Redesigning a minibinder against the ferric uptake regulation protein

The binder covered an exposed strand of the ferric uptake regulation protein from Pseudomonadota, a largely hydrophobic helix beside it, and a neighbouring helical patch bearing acidic side chains.

Target sequence: MTASVGTMLARAEALAAERGVALTPLRRQVYELVLKAQKPIGAYDLIDAMEPQRGARVPPTTVYRALDFLVENGFVHRIESKNAFIACCDAGKSHESQFLICEECGATLEIQGRELASSLSASPPAHGFQVHHQVVELSGLCAGCQKRHREA

Starting minibinder: GPPALDLRGGSVRIYLFADPPSRNPARQRPRLILHLRFDRRANRFVAEIRDVRRGRTRERRYPASTPSFEVSYEGFSQAFRQLSR

In silico complex, binder last:
């Protein structure tokens, strides 16, 4: 994630307007919290973070509706193995989701895995299976954790 | 040839969603989960396939000498065959 939170919010507002969908104050708040987390954040952590900002606890169903909107519109991805959410680095444009995940610190990076995506896309149609969506998670150690292990 | 995956340095999970897009995509469950990893204790590759709808898991093991492509391809093919039944 290299763009600022403010830049990503402005881009999301512009895309929502272009698509004729509403980035309501609640949806915007959830998206902002996901952007600021910089690591996958779960729905209950979002509820906890929203409570001081709103002066009241938001029902889980309300947060999940906002997340459904954000995922549907390509602003946020779900990290399946963690049941948590991360901001899409190229909001609104990716059909396939591929992630590098550090097993130690939880650092998560969205990547383009063209070669892997090509292999997976070709096989299901040949066997009459239609994939609507796929998520690929590659787990390992990030450079920082590798360095700590070498220097420990 | 096809792209290769290096499973010795980590693991790969592939979540396949065969159902039409959900109105609740933040909570949509995958149809199949393929988990490819290297088991250092057993010195073997392991391909694990979970059919989420049926709650069933199947596992295959491959010798450490097996090219990572074959482990990935067989795992994917097995998941596909399971869906076809």
């Amino acid at each position: 994630m290299t763009a600022s939170v403010g830049t990503m919010l402005a881009r999301a507002e512009a895309l929502a307007a272009e698509r004729g969908v509403a980035l309501t104050p609640l949806r915007r708040q959830v998206y902002e919290l996901v952007l600021k987390a910089q690591k996958p954040i779960g729905a209950y952590d979002l509820i906890d973070a929203m409570e001081p900002q709103r002066g009241a606890r938001v029902p889980p169903t309300t947060v999940y509706r906002a997340l459904d909107f954000l995922v549907e519109n390509g602003f946020v991805h779900r990290i399946e193995s963690k049941n948590a959410f991360i901001a899409c680095c190229d909001a609104g444009k990716s059909h396939e989701s591929q992630f590098l995940i550090c097993e130690e610190c939880g650092a998560t990076l969205e990547i383009q895995g063209r070669e892997l995506a090509s292999s997976l896309s070709a096989s299901p149609p040949a066997h009459g299976f239609q994939v609507h969506h796929q998520v690929v998670e590659l787990s390992g150690l990030c450079a920082g954790c590798q360095k700590r292990h070498r220097e420990a | 040839g096809p792209p290769a995956l290096d499973l010795r340095g980590g693991s790969v999970r592939i979540y396949l969603f065969a159902d039409p897009p959900s109105r609740n995509p933040a909570r949509q469950r995958p149809r199949l989960i393929l988990h490819l990893r290297f088991d250092r204790r057993a010195n073997r590759f392991v391909a694990e396939i979970r059919d989420v709808r049926r709650g069933r898991t199947r596992e295959r093991r491959y010798p450490a000498s097996t090219p990572s492509f074959e482990v990935s391809y067989e795992g994917f093919s097995q998941a596909f065959r399971q869906l076809s039944r």

The binder's first strand paired with target residues H132 to S139. Its helix lay against target L120, P124, H127 and F129, while its loop around A26 reached target L67, D68 and F85. All structures and binding changes here were predicted by a computational model, and none was measured. Each design applied swaps to the binder and was compared with the reference, the best design up to that point.

With P3R+Y15D, predicted affinity fell. Binder Y15 had lain across target E80, V135 and E137. Aspartate kept the backbone hydrogen bond to V135 but lost the ring's coverage and put a negative charge near both glutamates, a likely source of repulsion. Binder R3 only grazed target E115.

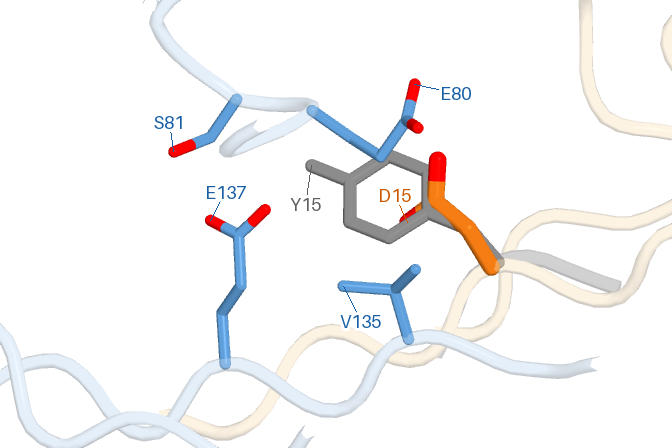
Y15D near target E80, V135 and E137, with the old side chain gray, the new one orange and target residues blue. Throughout, dashed lines are the polar contacts of just the one model drawn; the text follows the consensus of the predictions, so the two can differ.

A18Q+S84T left predicted affinity about where it was. Glutamine at binder position 18 met target F129, as alanine had, and threonine at 84 brushed target H127, as serine had. Neither found a new partner, and the starting design remained the reference.

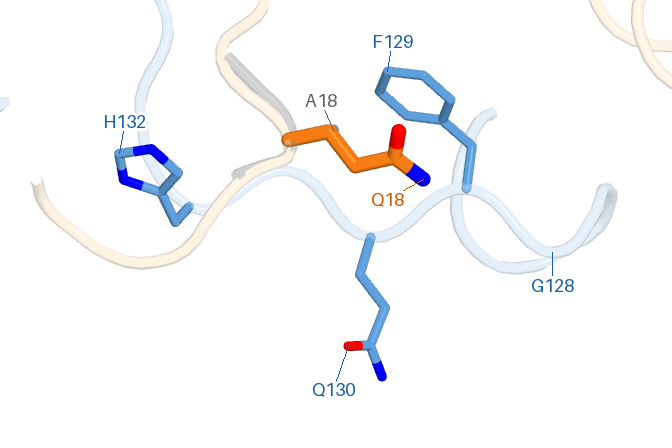
A18Q beside target F129, Q130 and H132.

A18L+S77D was more likely to bind, by the model, and became the reference. Binder L18 now rested on target V131 instead of F129, a suitable partner for a hydrophobic side chain. Binder S77 had made no lasting contact, whereas D77 touched target P124 and hydrogen bonded to target H127. Either swap could have supplied the gain.

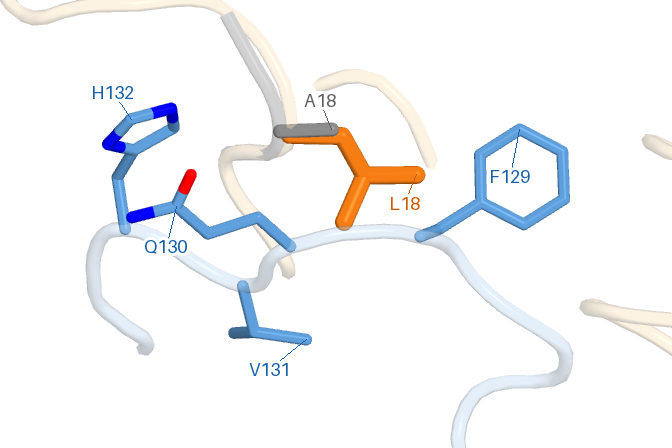
A18L beside target F129, V131 and H132.

Predicted affinity rose with D19E+F76Y+R81E, and these swaps were carried forward too. Binder Y76 kept the ring's contacts with target S123 and P124, reached L120, and hydrogen bonded to Q134. Tyrosine plausibly suits this site because a polar partner borders the hydrophobic surface. Binder E81 sat more closely against target H127 than arginine had, while E19 still only skimmed target H132. The individual contributions were not separated.

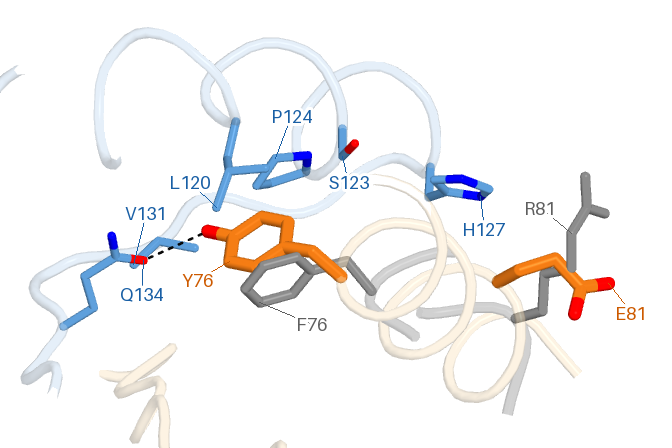
F76Y and R81E with target L120, S123, P124, H127 and Q134.

D6N+F17Y+N24G was expected to bind about as well as the reference and was set aside. Binder Y17 preserved the backbone bonds to target H132 and H133 and added a hydrogen bond to target E80. An exposed hydrogen bond may gain little, since water serves the same groups well. Binder positions 6 and 24 had little or no target contact before or after.

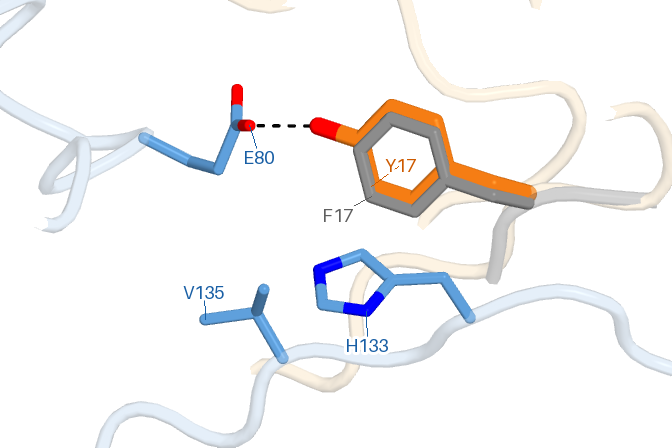
F17Y near target E80, H133 and V135.

N24G+Q28R+F69L was expected to be a stronger binder and took over as the reference. Binder R28 kept glutamine's backbone bond to target R78 and formed a salt bridge with target E80, apparently tolerating the nearby positive charge of R78. Binder L69 came into light contact with target L116 and S119, and G24 still just brushed target D68. The new bridge is a plausible contributor, although binder R27 lost its own bridge to D68 and no swap was tested alone.

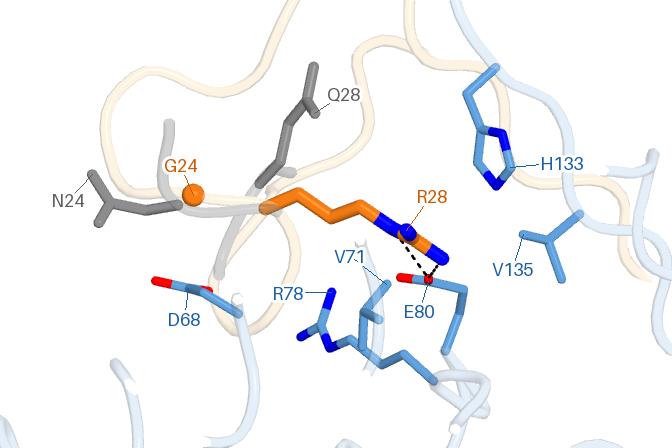
Q28R and N24G with target D68, R78 and E80.

F17H+R28H+L83N was far less likely to bind, by the model. The complex could not be placed reliably, so the new contacts are unknown. The swaps removed binder F17 from target E80 and H133, the R28 salt bridge to target E80, and hydrophobic L83 from target F129. Any of these losses may have mattered.

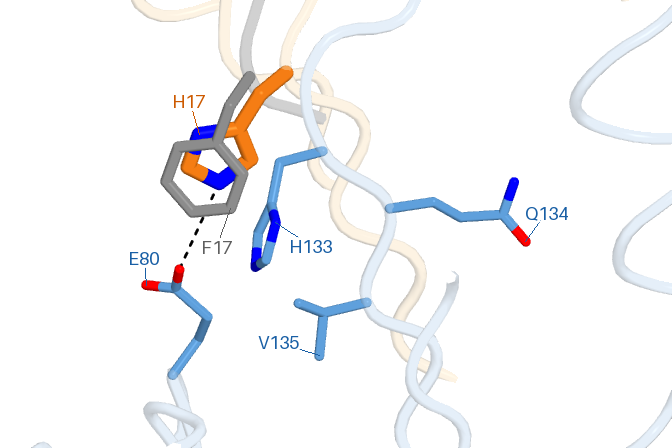
F17H with target E80, H133 and V135.

Predicted affinity fell sharply with A26I+R27Y+F80Q. Binder F80 had spanned target P124, H127, F129 and V131, but glutamine retained only F129, and a polar amide is a poor substitute for a ring on such a surface. Binder Y27 held target Y64 more loosely than arginine had. Binder I26 kept alanine's contacts and added target Y64 and V71, so the visible losses point mainly to position 80.

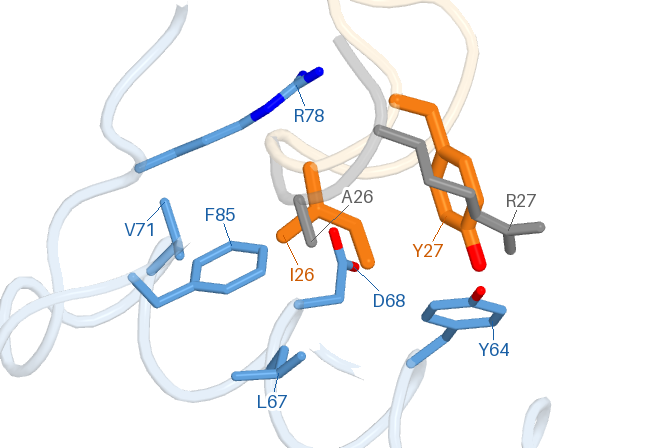
A26I and R27Y with target Y64, L67, D68, V71 and F85.

L16V+F17Y+E81I gave a weaker predicted binder. The shorter binder V16 still reached target V131 but no longer Q134, and I81 lost glutamate's contact with target H127. Binder Y76 also slipped away from target L120 and S123. Binder Y17 bonded to target E80 as it had in an earlier neutral design, making the other swaps likelier causes.

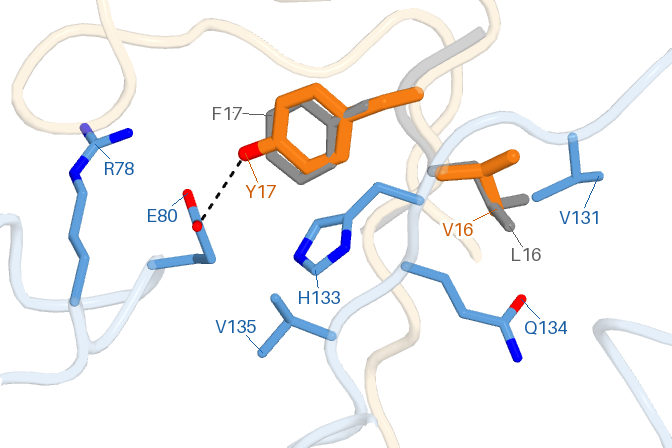
F17Y and L16V with target E80, V131, H133 and Q134.

For A26K+D77M, the model predicted a large drop in affinity. Binder A26 had nestled against target L67, D68 and F85, with backbone bonds to D68 and R78. Lysine kept none of this, perhaps because a long, charged chain could not fit that partly hydrophobic site. Binder M77 still touched target S123 but lost aspartate's hydrogen bonds to S123 and H127, so both the loop and the helix gave up contacts.

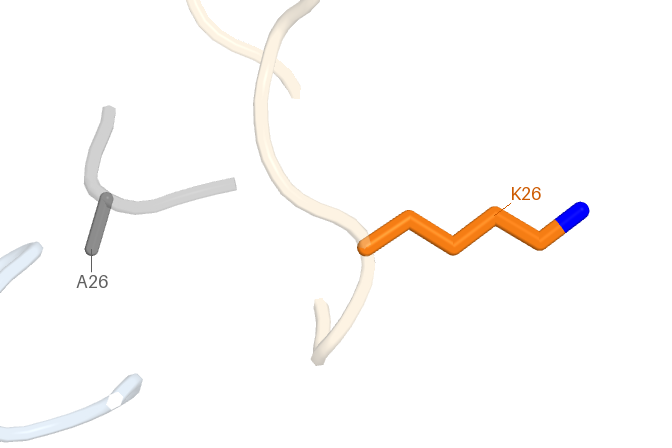
A26K with the old binder overlaid on the new pose, where no target residue is near enough to draw.

D77N+E81K made no appreciable difference to predicted affinity, and the reference stayed. Binder N77 preserved the hydrogen bonds to target S123 and H127, and K81 lay against H127 as glutamate had. This suggests that position 77 serves through hydrogen bonding, and that neither position requires a negative charge.

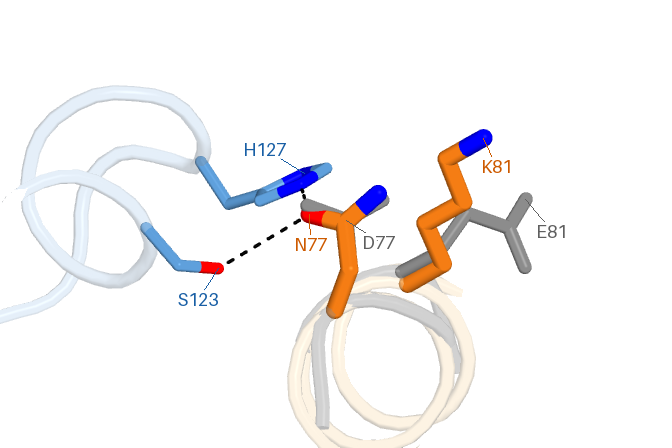
D77N and E81K beside target S123 and H127.

F17Y+R28D+L83A was less likely to bind, by the model. Binder D28 kept the backbone bond to target R78 but lost the salt bridge, bringing an acid into the neighbourhood of target E80. Binder A83 still touched target F129, though with less hydrophobic surface to offer. Y17 made its familiar bond to E80, so the charge reversal or the smaller side chain at 83 seems the likelier cause.

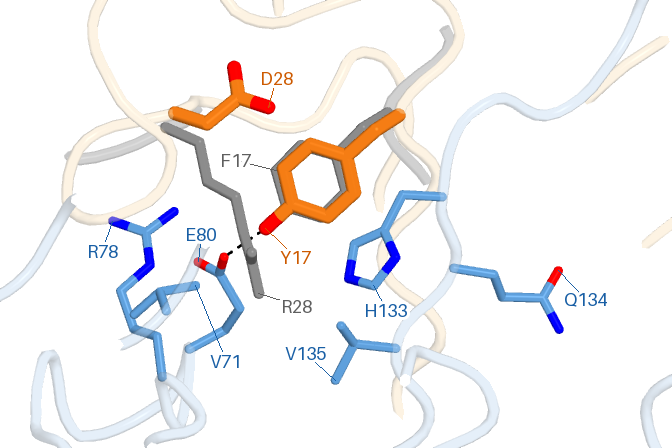
F17Y and R28D with target R78, E80 and H133.

L16M+A26P+L83M was expected to be a much weaker binder. Proline at binder position 26 lost all of alanine's contacts, and neighbouring P25 came away from target D68 and V71. Proline has no backbone NH to donate and restricts the loop's shape, which could explain the disruption. Binder M16 also lost target V131, while M83 stayed on target F129.

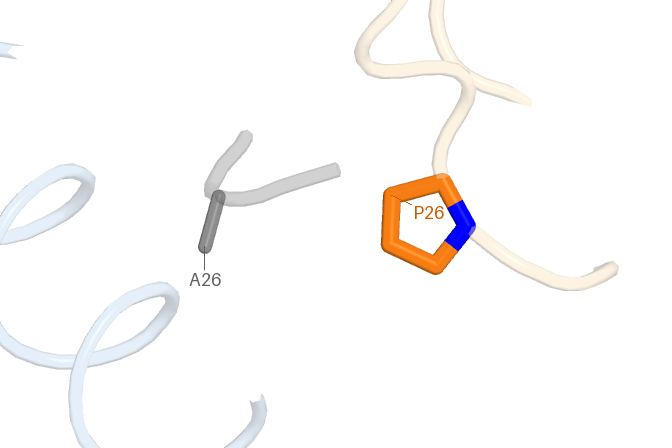
A26P with the old binder superimposed on the new pose and no target residue within drawing range.

Predicted affinity held steady with L5W+L69W+E81T, which was not adopted. Binder W5 gained contact with target L116 and settled onto L138. However, W69 lost leucine's light touch on target L116 and S119, and T81 only grazed target H127. These changes may have cancelled, or may each have mattered little.

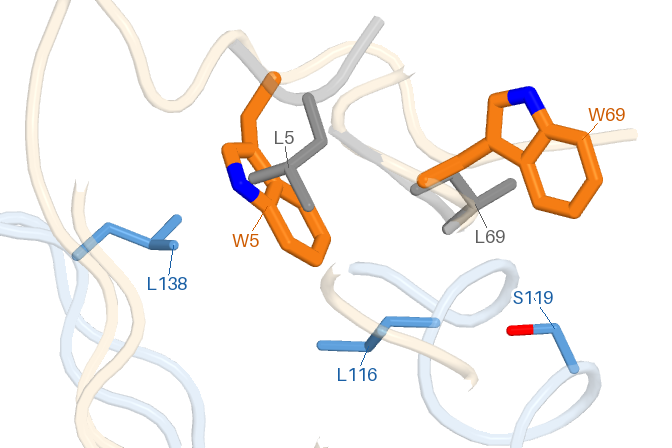
L5W and L69W near target L116, S119 and L138.

V12N+R13Y+Y76W lowered predicted affinity greatly. Binder N12 still met target L138 and added a hydrogen bond to the backbone of S139, while Y13 preserved the strand pairing with target E137. Binder W76, however, lost all of tyrosine's contacts with target L120, S123, P124 and Q134. The larger ring probably did not fit, and binder D77 and F80 also shed contacts nearby.

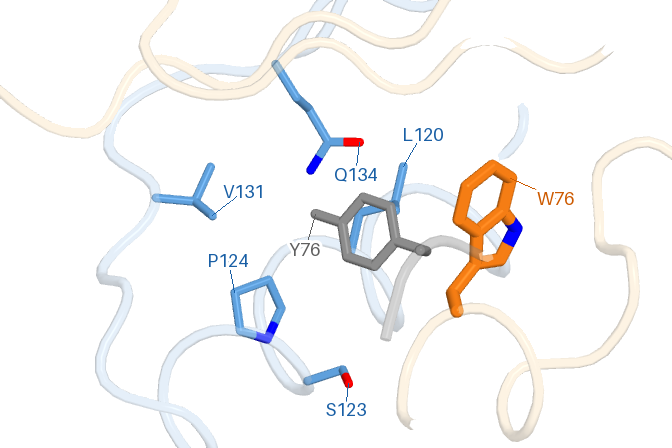
Y76W with target L120, S123, P124 and Q134.

By the model, F17Y+R28S+S72L was about as likely to bind as the reference, which was retained. Binder S28 gave up the salt bridge to target E80 but kept the backbone bond to R78. Binder Y17 hydrogen bonded to E80, and L72 reached target L116, where serine had only skimmed L120. Either these contacts compensated, or the bridge was worth less than it appeared.

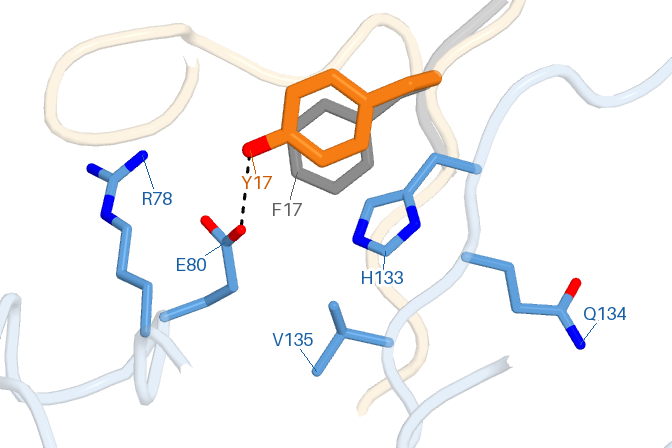
F17Y beside target R78, E80 and H133.

With P21A+P25I, predicted affinity declined. Binder A21 lost only a faint contact with target H132, while I25 kept proline's contacts with target D68, V71 and E72 and added a backbone bond to D68. The contacts do not explain the decline, though the prolines may have helped hold the loop in shape.

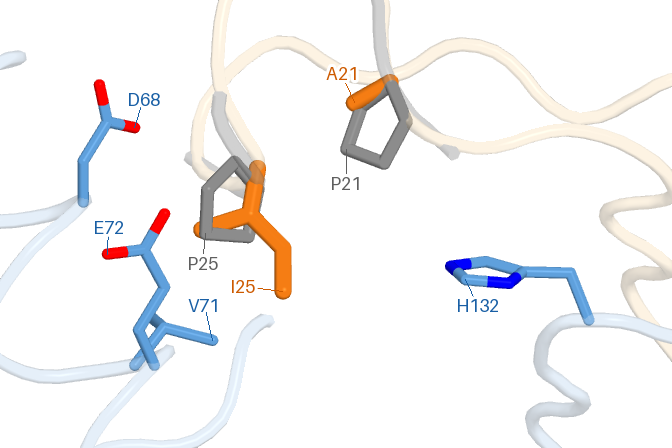
P25I and P21A with target D68, V71, E72 and H132.

The best design overall was the reference established by N24G+Q28R+F69L, which also carried A18L+S77D and D19E+F76Y+R81E. It was expected to be a far stronger binder than the starting design, and its interface was predicted with confidence.

Final minibinder: GPPALDLRGGSVRIYLFLEPPSRGPARRRPRLILHLRFDRRANRFVAEIRDVRRGRTRERRYPASTPSLEVSYEGYDQAFEQLSR

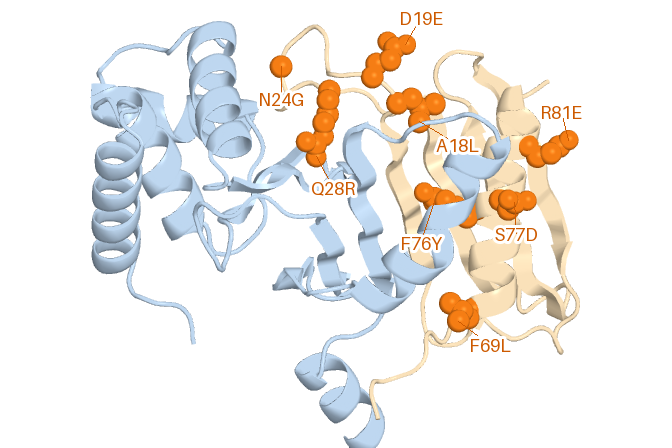
The whole final complex, with the target pale blue, the binder pale orange and side chains that differ from the start as orange spheres.

Against this target, the predictions favored a binder strand paired with target H132 to S139, with aromatic residues at binder positions 15 and 17 and leucines at 16 and 18 against target V131. On the binder helix, they favored tyrosine at 76 to reach target Q134, aspartate or asparagine at 77 for target S123 and H127, and phenylalanine at 80 with leucine at 83 over the patch around target F129. In the loop, they favored retaining the prolines and A26, whose backbone bonded to target D68 and R78. Arginine at 28 complemented target E80, although serine was tolerated in one combination.

The swaps to avoid, by these predictions, were acids at binder positions 15 and 28 near target E80, lysine or proline at 26, tryptophan at 76, methionine at 77 and glutamine at 80. Each came with other swaps, so these preferences remain inferences from the modelled contacts.